Minibinder edits against a DUF3102 domain-containing protein from Caudoviricetes

Target sequence: MNEIATNDFDYSLLDAKTKEFLEERANIIYGIQSKSAYEIGKQLAKAQKELSTRGYGCFEEWYRSLGFKTTKAYEYINHFKFVSSQNEETKINFFESLPKTLQAQVSKPSANPEVNQAVFDGDITTHKEYKEIIALEKKSD

Starting binder: SEEDEAIDYAVYYEVENIGEYASEQGEKMSKEQIEKLIKTIEILMKKKGLSEKVKAMLEKVRNTLQALLAKR

Predicted complex (target, then binder):
Amino acid sequence: MNEIATNDFDYSLLDAKTKEFLEERANIIYGIQSKSAYEIGKQLAKAQKELSTRGYGCFEEWYRSLGFKTTKAYEYINHFKFVSSQNEETKINFFESLPKTLQAQVSKPSANPEVNQAVFDGDITTHKEYKEIIALEKKSD
Amino acid sequence: SEEDEAIDYAVYYEVENIGEYASEQGEKMSKEQIEKLIKTIEILMKKKGLSEKVKAMLEKVRNTLQALLAKR
């Protein structure tokens, strides 16, 4: 995973070697976080598929027992399903470099593909911009 | 709300899973299994605020399950 949301830590008081060392630690941590989100979503999706036929509410009871709330569980599932549906590595890398809040919006099954394209084109770069645009869509019914 | 939206795609995934299961396992399903899935679909249909796409998916899967039940 490339860099996630902007970090305002001030490296200017550190020498170049220390800055480089710390940036490498951050990149490794971001990679673990990205892989973890994908793998968590994968396991949640597998459990959902297994439990969908075992009675109403079974999957929810199960993921709540692991400490997930509904919105968080489905943010992970959406993330996994979105990444799994992509064939282009560069698009996956770009998606995973977005702020987490923007990733959550883009990966929704209900997301407007034209708005998402604006994100991939670089025309929308923040969660706030994204929400403003989808709010305008609702008003223009 | 985000919770209402999460409910819609939660139902979306559930009805998709049930539909796939019915398609793949329909001939092997017992009457009791089919009836249980129909009941699950009907509970999901009662949820408020579902998108038109999800409502259409629920209706389609219910019809499939009802046809399978009629063969038993």

Every structure and binding outcome described here comes from computational prediction, not measurement.

1. Problem: Each trial edits the reference, the best binder so far, initially the starting design. How does E5A/Y9F/E20N fare against it? Solution: It is predicted to fare worse and is dropped. In the binder's first helix, F9 keeps tyrosine's packing on target Y74, K108 and P109, but A5 and N20 lose salt bridges to target K108 and K49. Removing those acids is the likely cost.

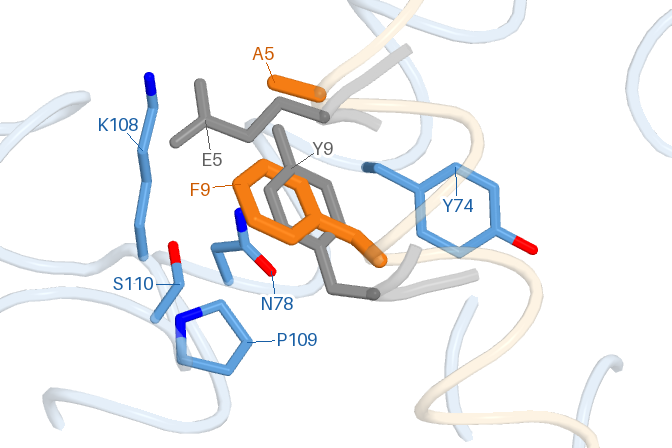
Y9F and E5A near target Y74, K108 and P109, with old side chains gray, new ones orange and target residues blue. The close-ups each come from a single predicted structure, whose polar contacts are dashed; the text goes by what most predictions agree on, which may be fewer bonds.

2. Problem: Does K36L/I43K hurt or help binding? Solution: It helps, in the prediction, and becomes the reference. In the binder's second helix, L36 trades lysine's packing and backbone hydrogen bond at target R54 for packing on neighboring G55. K43 lies against target Y56, as isoleucine did. Leucine may suit the exposed backbone at glycine, but neither edit is tested alone.

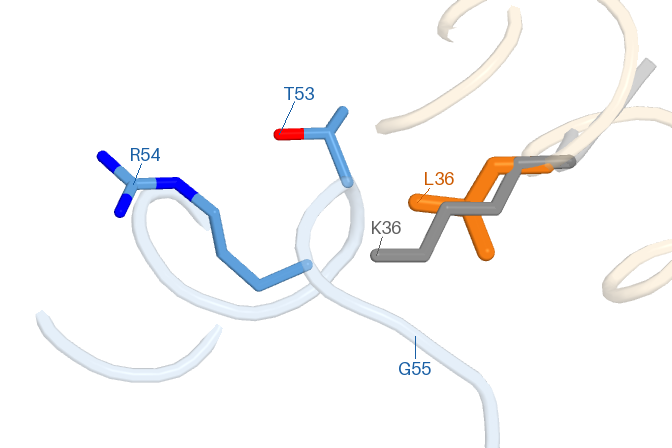
K36L beside target T53, R54 and G55.

3. Problem: Is E2A/E5Y/Y13V affinity-enhancing, affinity-reducing or neutral? Solution: It is predicted to be strongly affinity-reducing and is dropped. No reliable binding arrangement emerges. Previously, binder E2 and E5 paired with target K108, while binder Y13 packed on target Y74, I77 and K81 and hydrogen-bonded to N78. Losing both charges and the large ring plausibly unseats the first helix.

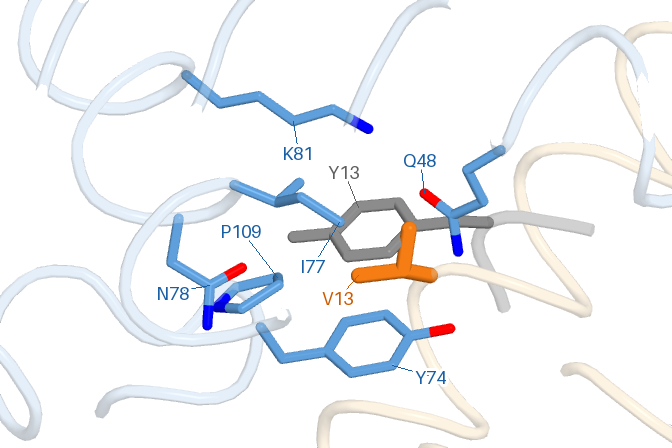
Y13V with target Y74, I77, N78 and K81.

4. Problem: Does Q25E/T40N sacrifice binding strength? Solution: Yes, predicted strength falls, so the reference stands. Binder position 25 makes no lasting target contact either way. N40 keeps threonine's packing on target Y56 and adds a hydrogen bond to R54's backbone, but binder L36 and K47 stop packing on target G55 and Y56. Those losses may offset the new bond.

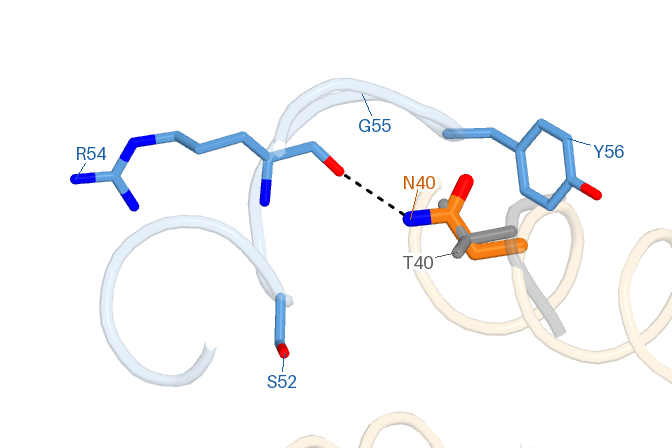
T40N near target R54, G55 and Y56.

5. Problem: How does A10K/K71A compare with the reference? Solution: It is predicted to fare far worse and is dropped. Binder K10 still packs on target Y74 and adds a salt bridge to E60, yet binder E14 loses packing on target Q48 and S52. Lysine may crowd a spot that fits alanine. Position 71, in the binder's third helix, has no stable target contact before or after.

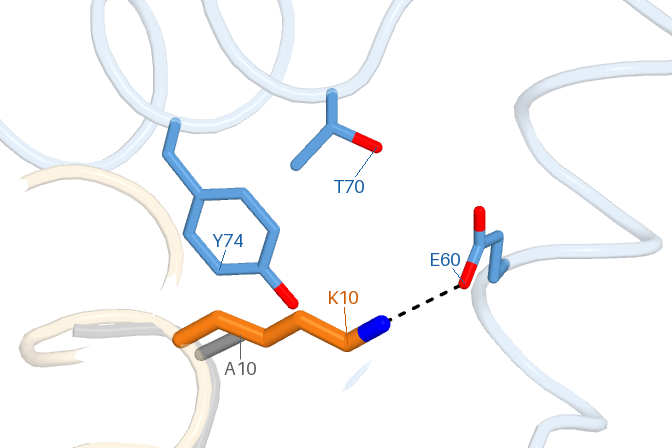
A10K beside target E60 and Y74.

6. Problem: Does L44M/K47E help or hurt? Solution: Neither, by prediction, and the reference is unchanged. Binder M44 packs on target Y56 like the similarly hydrophobic leucine. In the following loop, E47 stops packing on that ring but still hydrogen-bonds to the tyrosine, suggesting that either charge can serve here.

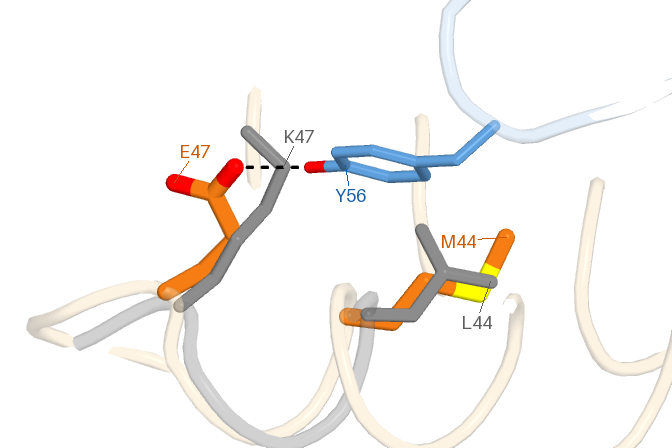
K47E and L44M around target Y56.

7. Problem: How would you categorise the effect of E5D/L37V on affinity? Solution: Strongly reducing, as modelled, so it is dropped. Binder D5 retains the salt bridge to target K108, and V37 still packs on target T53. However, binder A6 loses target T71, and binder E14 loses Q48 and its hydrogen bond to S52. Shorter side chains may keep their partners only by shifting the helices.

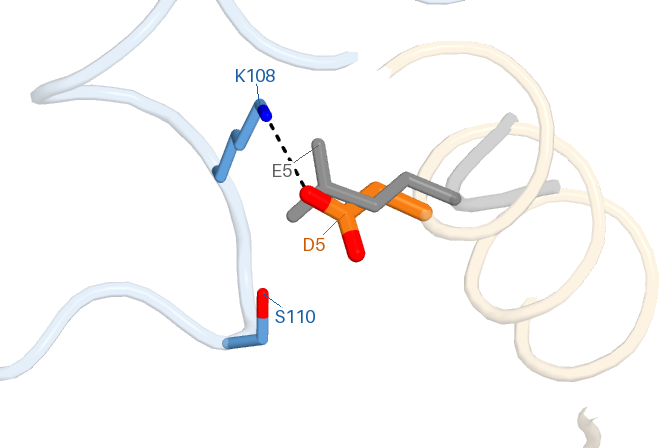
E5D near target K108 and S110.

8. Problem: Does Y9A/T40N give up binding strength? Solution: No, predicted strength improves, making this the reference. Binder A9 keeps target Y74 and P109 but surrenders tyrosine's contacts with K108 and S110. Binder E5 now reaches target Q105 and K131, and binder D8 bonds to S110. N40 repeats the contact changes of the unfavorable trial 4, so the likelier explanation is that alanine lets the first helix settle closer, though it is never tested alone.

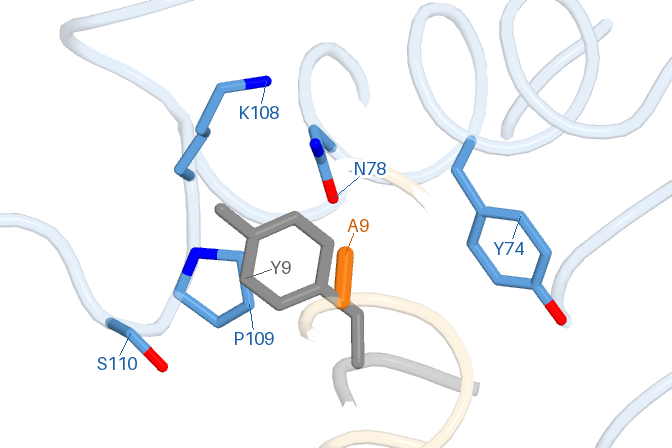
Y9A with target Y74, K108, P109 and S110.

9. Problem: How does A10K/Q33H fare? Solution: Worse, according to the prediction, and it is dropped. H33, in the binder's second helix, hydrogen-bonds to target T53's backbone, where glutamine had no lasting contact. Binder K10 again pairs with target E60, but binder Y13 loses its bond to target N78 and binder E14 loses Q48. As in trial 5, lysine seems to disturb its neighbors.

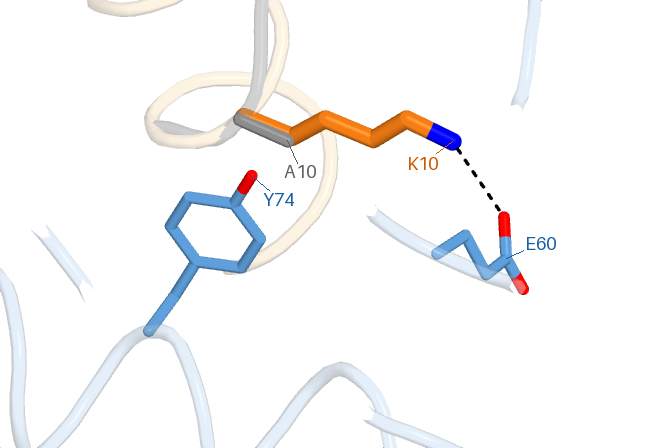
A10K next to target E60 and Y74.

10. Problem: Does Q33H/N40T/L44M hurt or help? Solution: It is predicted to help and becomes the reference. Binder H33 bonds to target T53's backbone, while T40 and M44 keep packing on target Y56. Restoring threonine forfeits the bond to target R54, but binder L36 regains target G55 and binder K47 bonds to Y56 again. A better fit along this target loop may be responsible, though no edit is isolated.

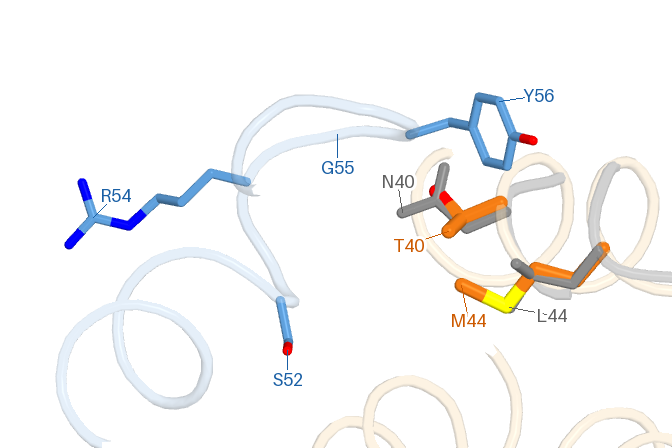
N40T and L44M near target R54, G55 and Y56.

11. Problem: Does L36H/T40E enhance, reduce or preserve affinity? Solution: It sharply reduces computed affinity and is dropped. Binder H36 loses leucine's packing on target G55, and E40 leaves Y56, only grazing G55 and G57. Farther away, binder E5 loses target Q105 and K131. Histidine and charged glutamate probably fit this loop less well than leucine and compact threonine.

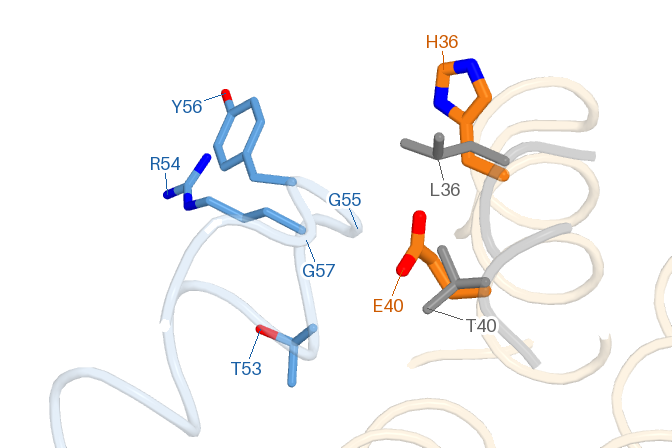
L36H and T40E beside target G55, Y56 and G57.

12. Problem: Is binding strength sacrificed by Y21L/L37H/T40F? Solution: Yes, heavily in the prediction, so the reference stands. Binder L21 keeps tyrosine's contact with target T53, but H37 loses leucine's. F40 packs on target G57 instead of Y56, which binder K43 and M44 also leave. The new rings may pry the second helix away.

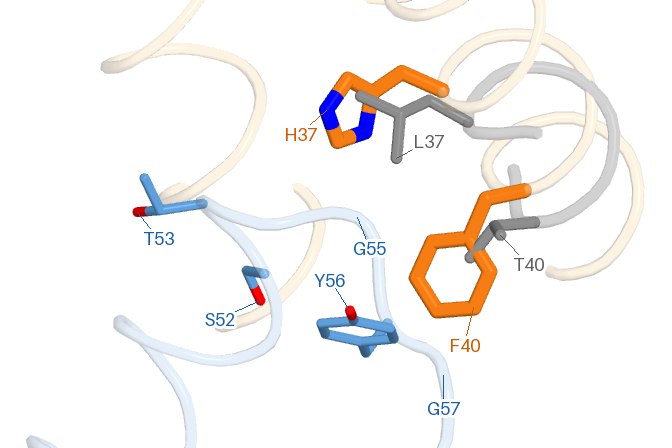
L37H and T40F near target T53, Y56 and G57.

13. Problem: How does A10K/Y12E fare against the reference? Solution: It is predicted to fare worse and is dropped. Binder K10 again bridges to target E60, while E12 barely reaches target P109, where tyrosine offered a ring for proline to pack against. Binder E2 takes over target Q105 and K131 from E5, and binder D8 loses S110, suggesting a shifted first helix.

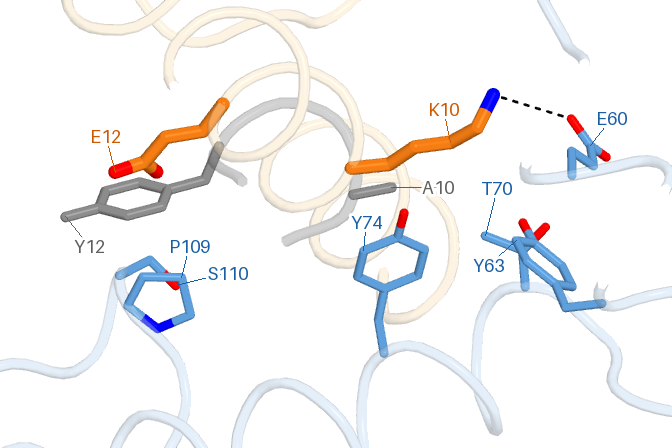
A10K and Y12E with target E60, Y74 and P109.

14. Problem: Does E2L/E20D help or hurt binding? Solution: Neither, as computed, and the reference stays. Binder position 2 only brushes target T71 in both forms. Binder D20 preserves the salt bridge to target K49, so charge seems to matter more than length here.

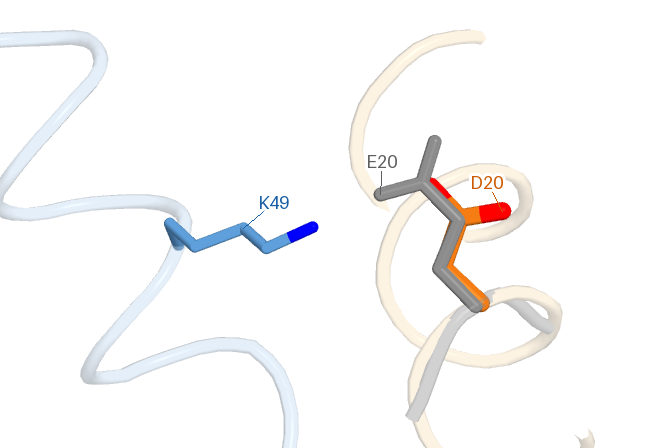
E20D beside target K49.

15. Problem: Is E3K/K43E/S51D affinity-enhancing, reducing or neutral? Solution: Strongly affinity-reducing, by prediction, so it is dropped. Binder position 3 remains at the fringe near target T71, and E43 still packs on target Y56. Binder loop residue D51 touches target S110 but loses serine's hydrogen bond. These modest contact changes do not explain so large a decline.

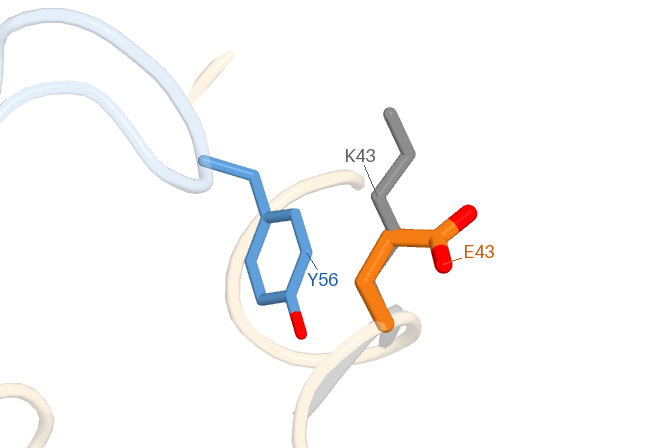
K43E against target Y56.

16. Problem: Does N17P/L37P sacrifice binding strength? Solution: Yes, predicted strength falls steeply, and the variant is dropped. The binder docks differently: P17 touches target S52 but loses asparagine's hydrogen bond there and its packing on K49, while P37 moves from target T53 to Y56. Proline lacks a backbone amide hydrogen and probably distorts both helices.

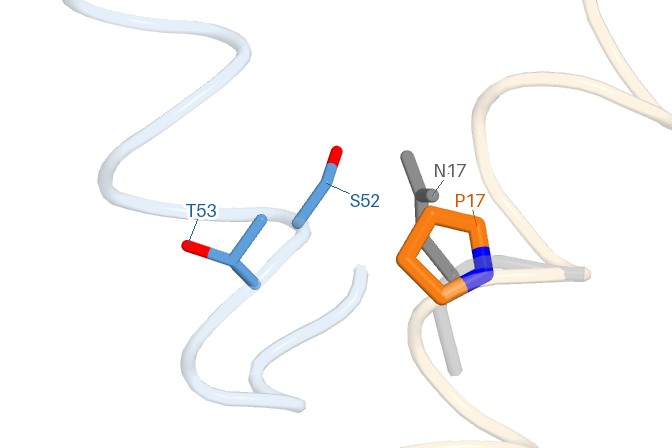
N17P near target S52 and T53, with the old binder laid onto the new pose.

The best design comes from trial 10. It carries Y9A/Q33H/K36L/I43K/L44M and is predicted to bind far better than the start.

Final binder: SEEDEAIDAAVYYEVENIGEYASEQGEKMSKEHIELLIKTIEKMMKKKGLSEKVKAMLEKVRNTLQALLAKR

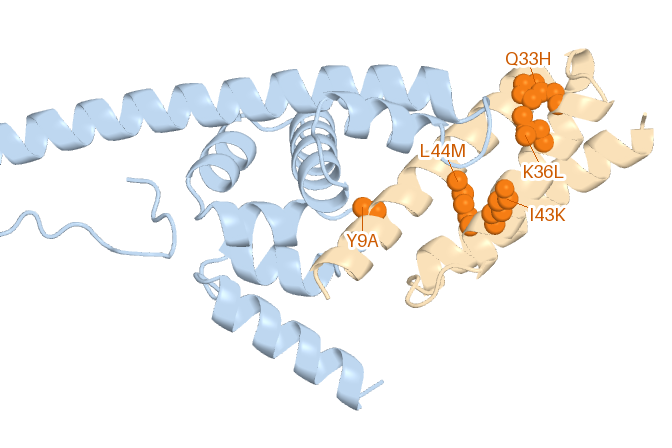
The final complex, with the target pale blue, the binder pale orange and side chains that differ from the start as orange spheres.

The predictions favor a first binder helix with small residues at 9 and 10 against target Y74, and aromatic rings at 12 and 13 against target P109 and the Y74/I77/K81 patch. They favor glutamate at 5 for target K108 and K131, either acid at 20 for target K49, and polar E14 and N17 for target S52.

Along the target's T53–Y56 loop, they favor binder H33 for a backbone hydrogen bond, leucines at 36 and 37, compact threonine at 40, and long side chains at 43 and 44 for packing on Y56.

They disfavor removing the acids at binder positions 5 and 20, lysine at 10 despite its salt bridge, rings at 37 and 40, and prolines within the helices. Because every trial combines edits, these single-position preferences remain inferences.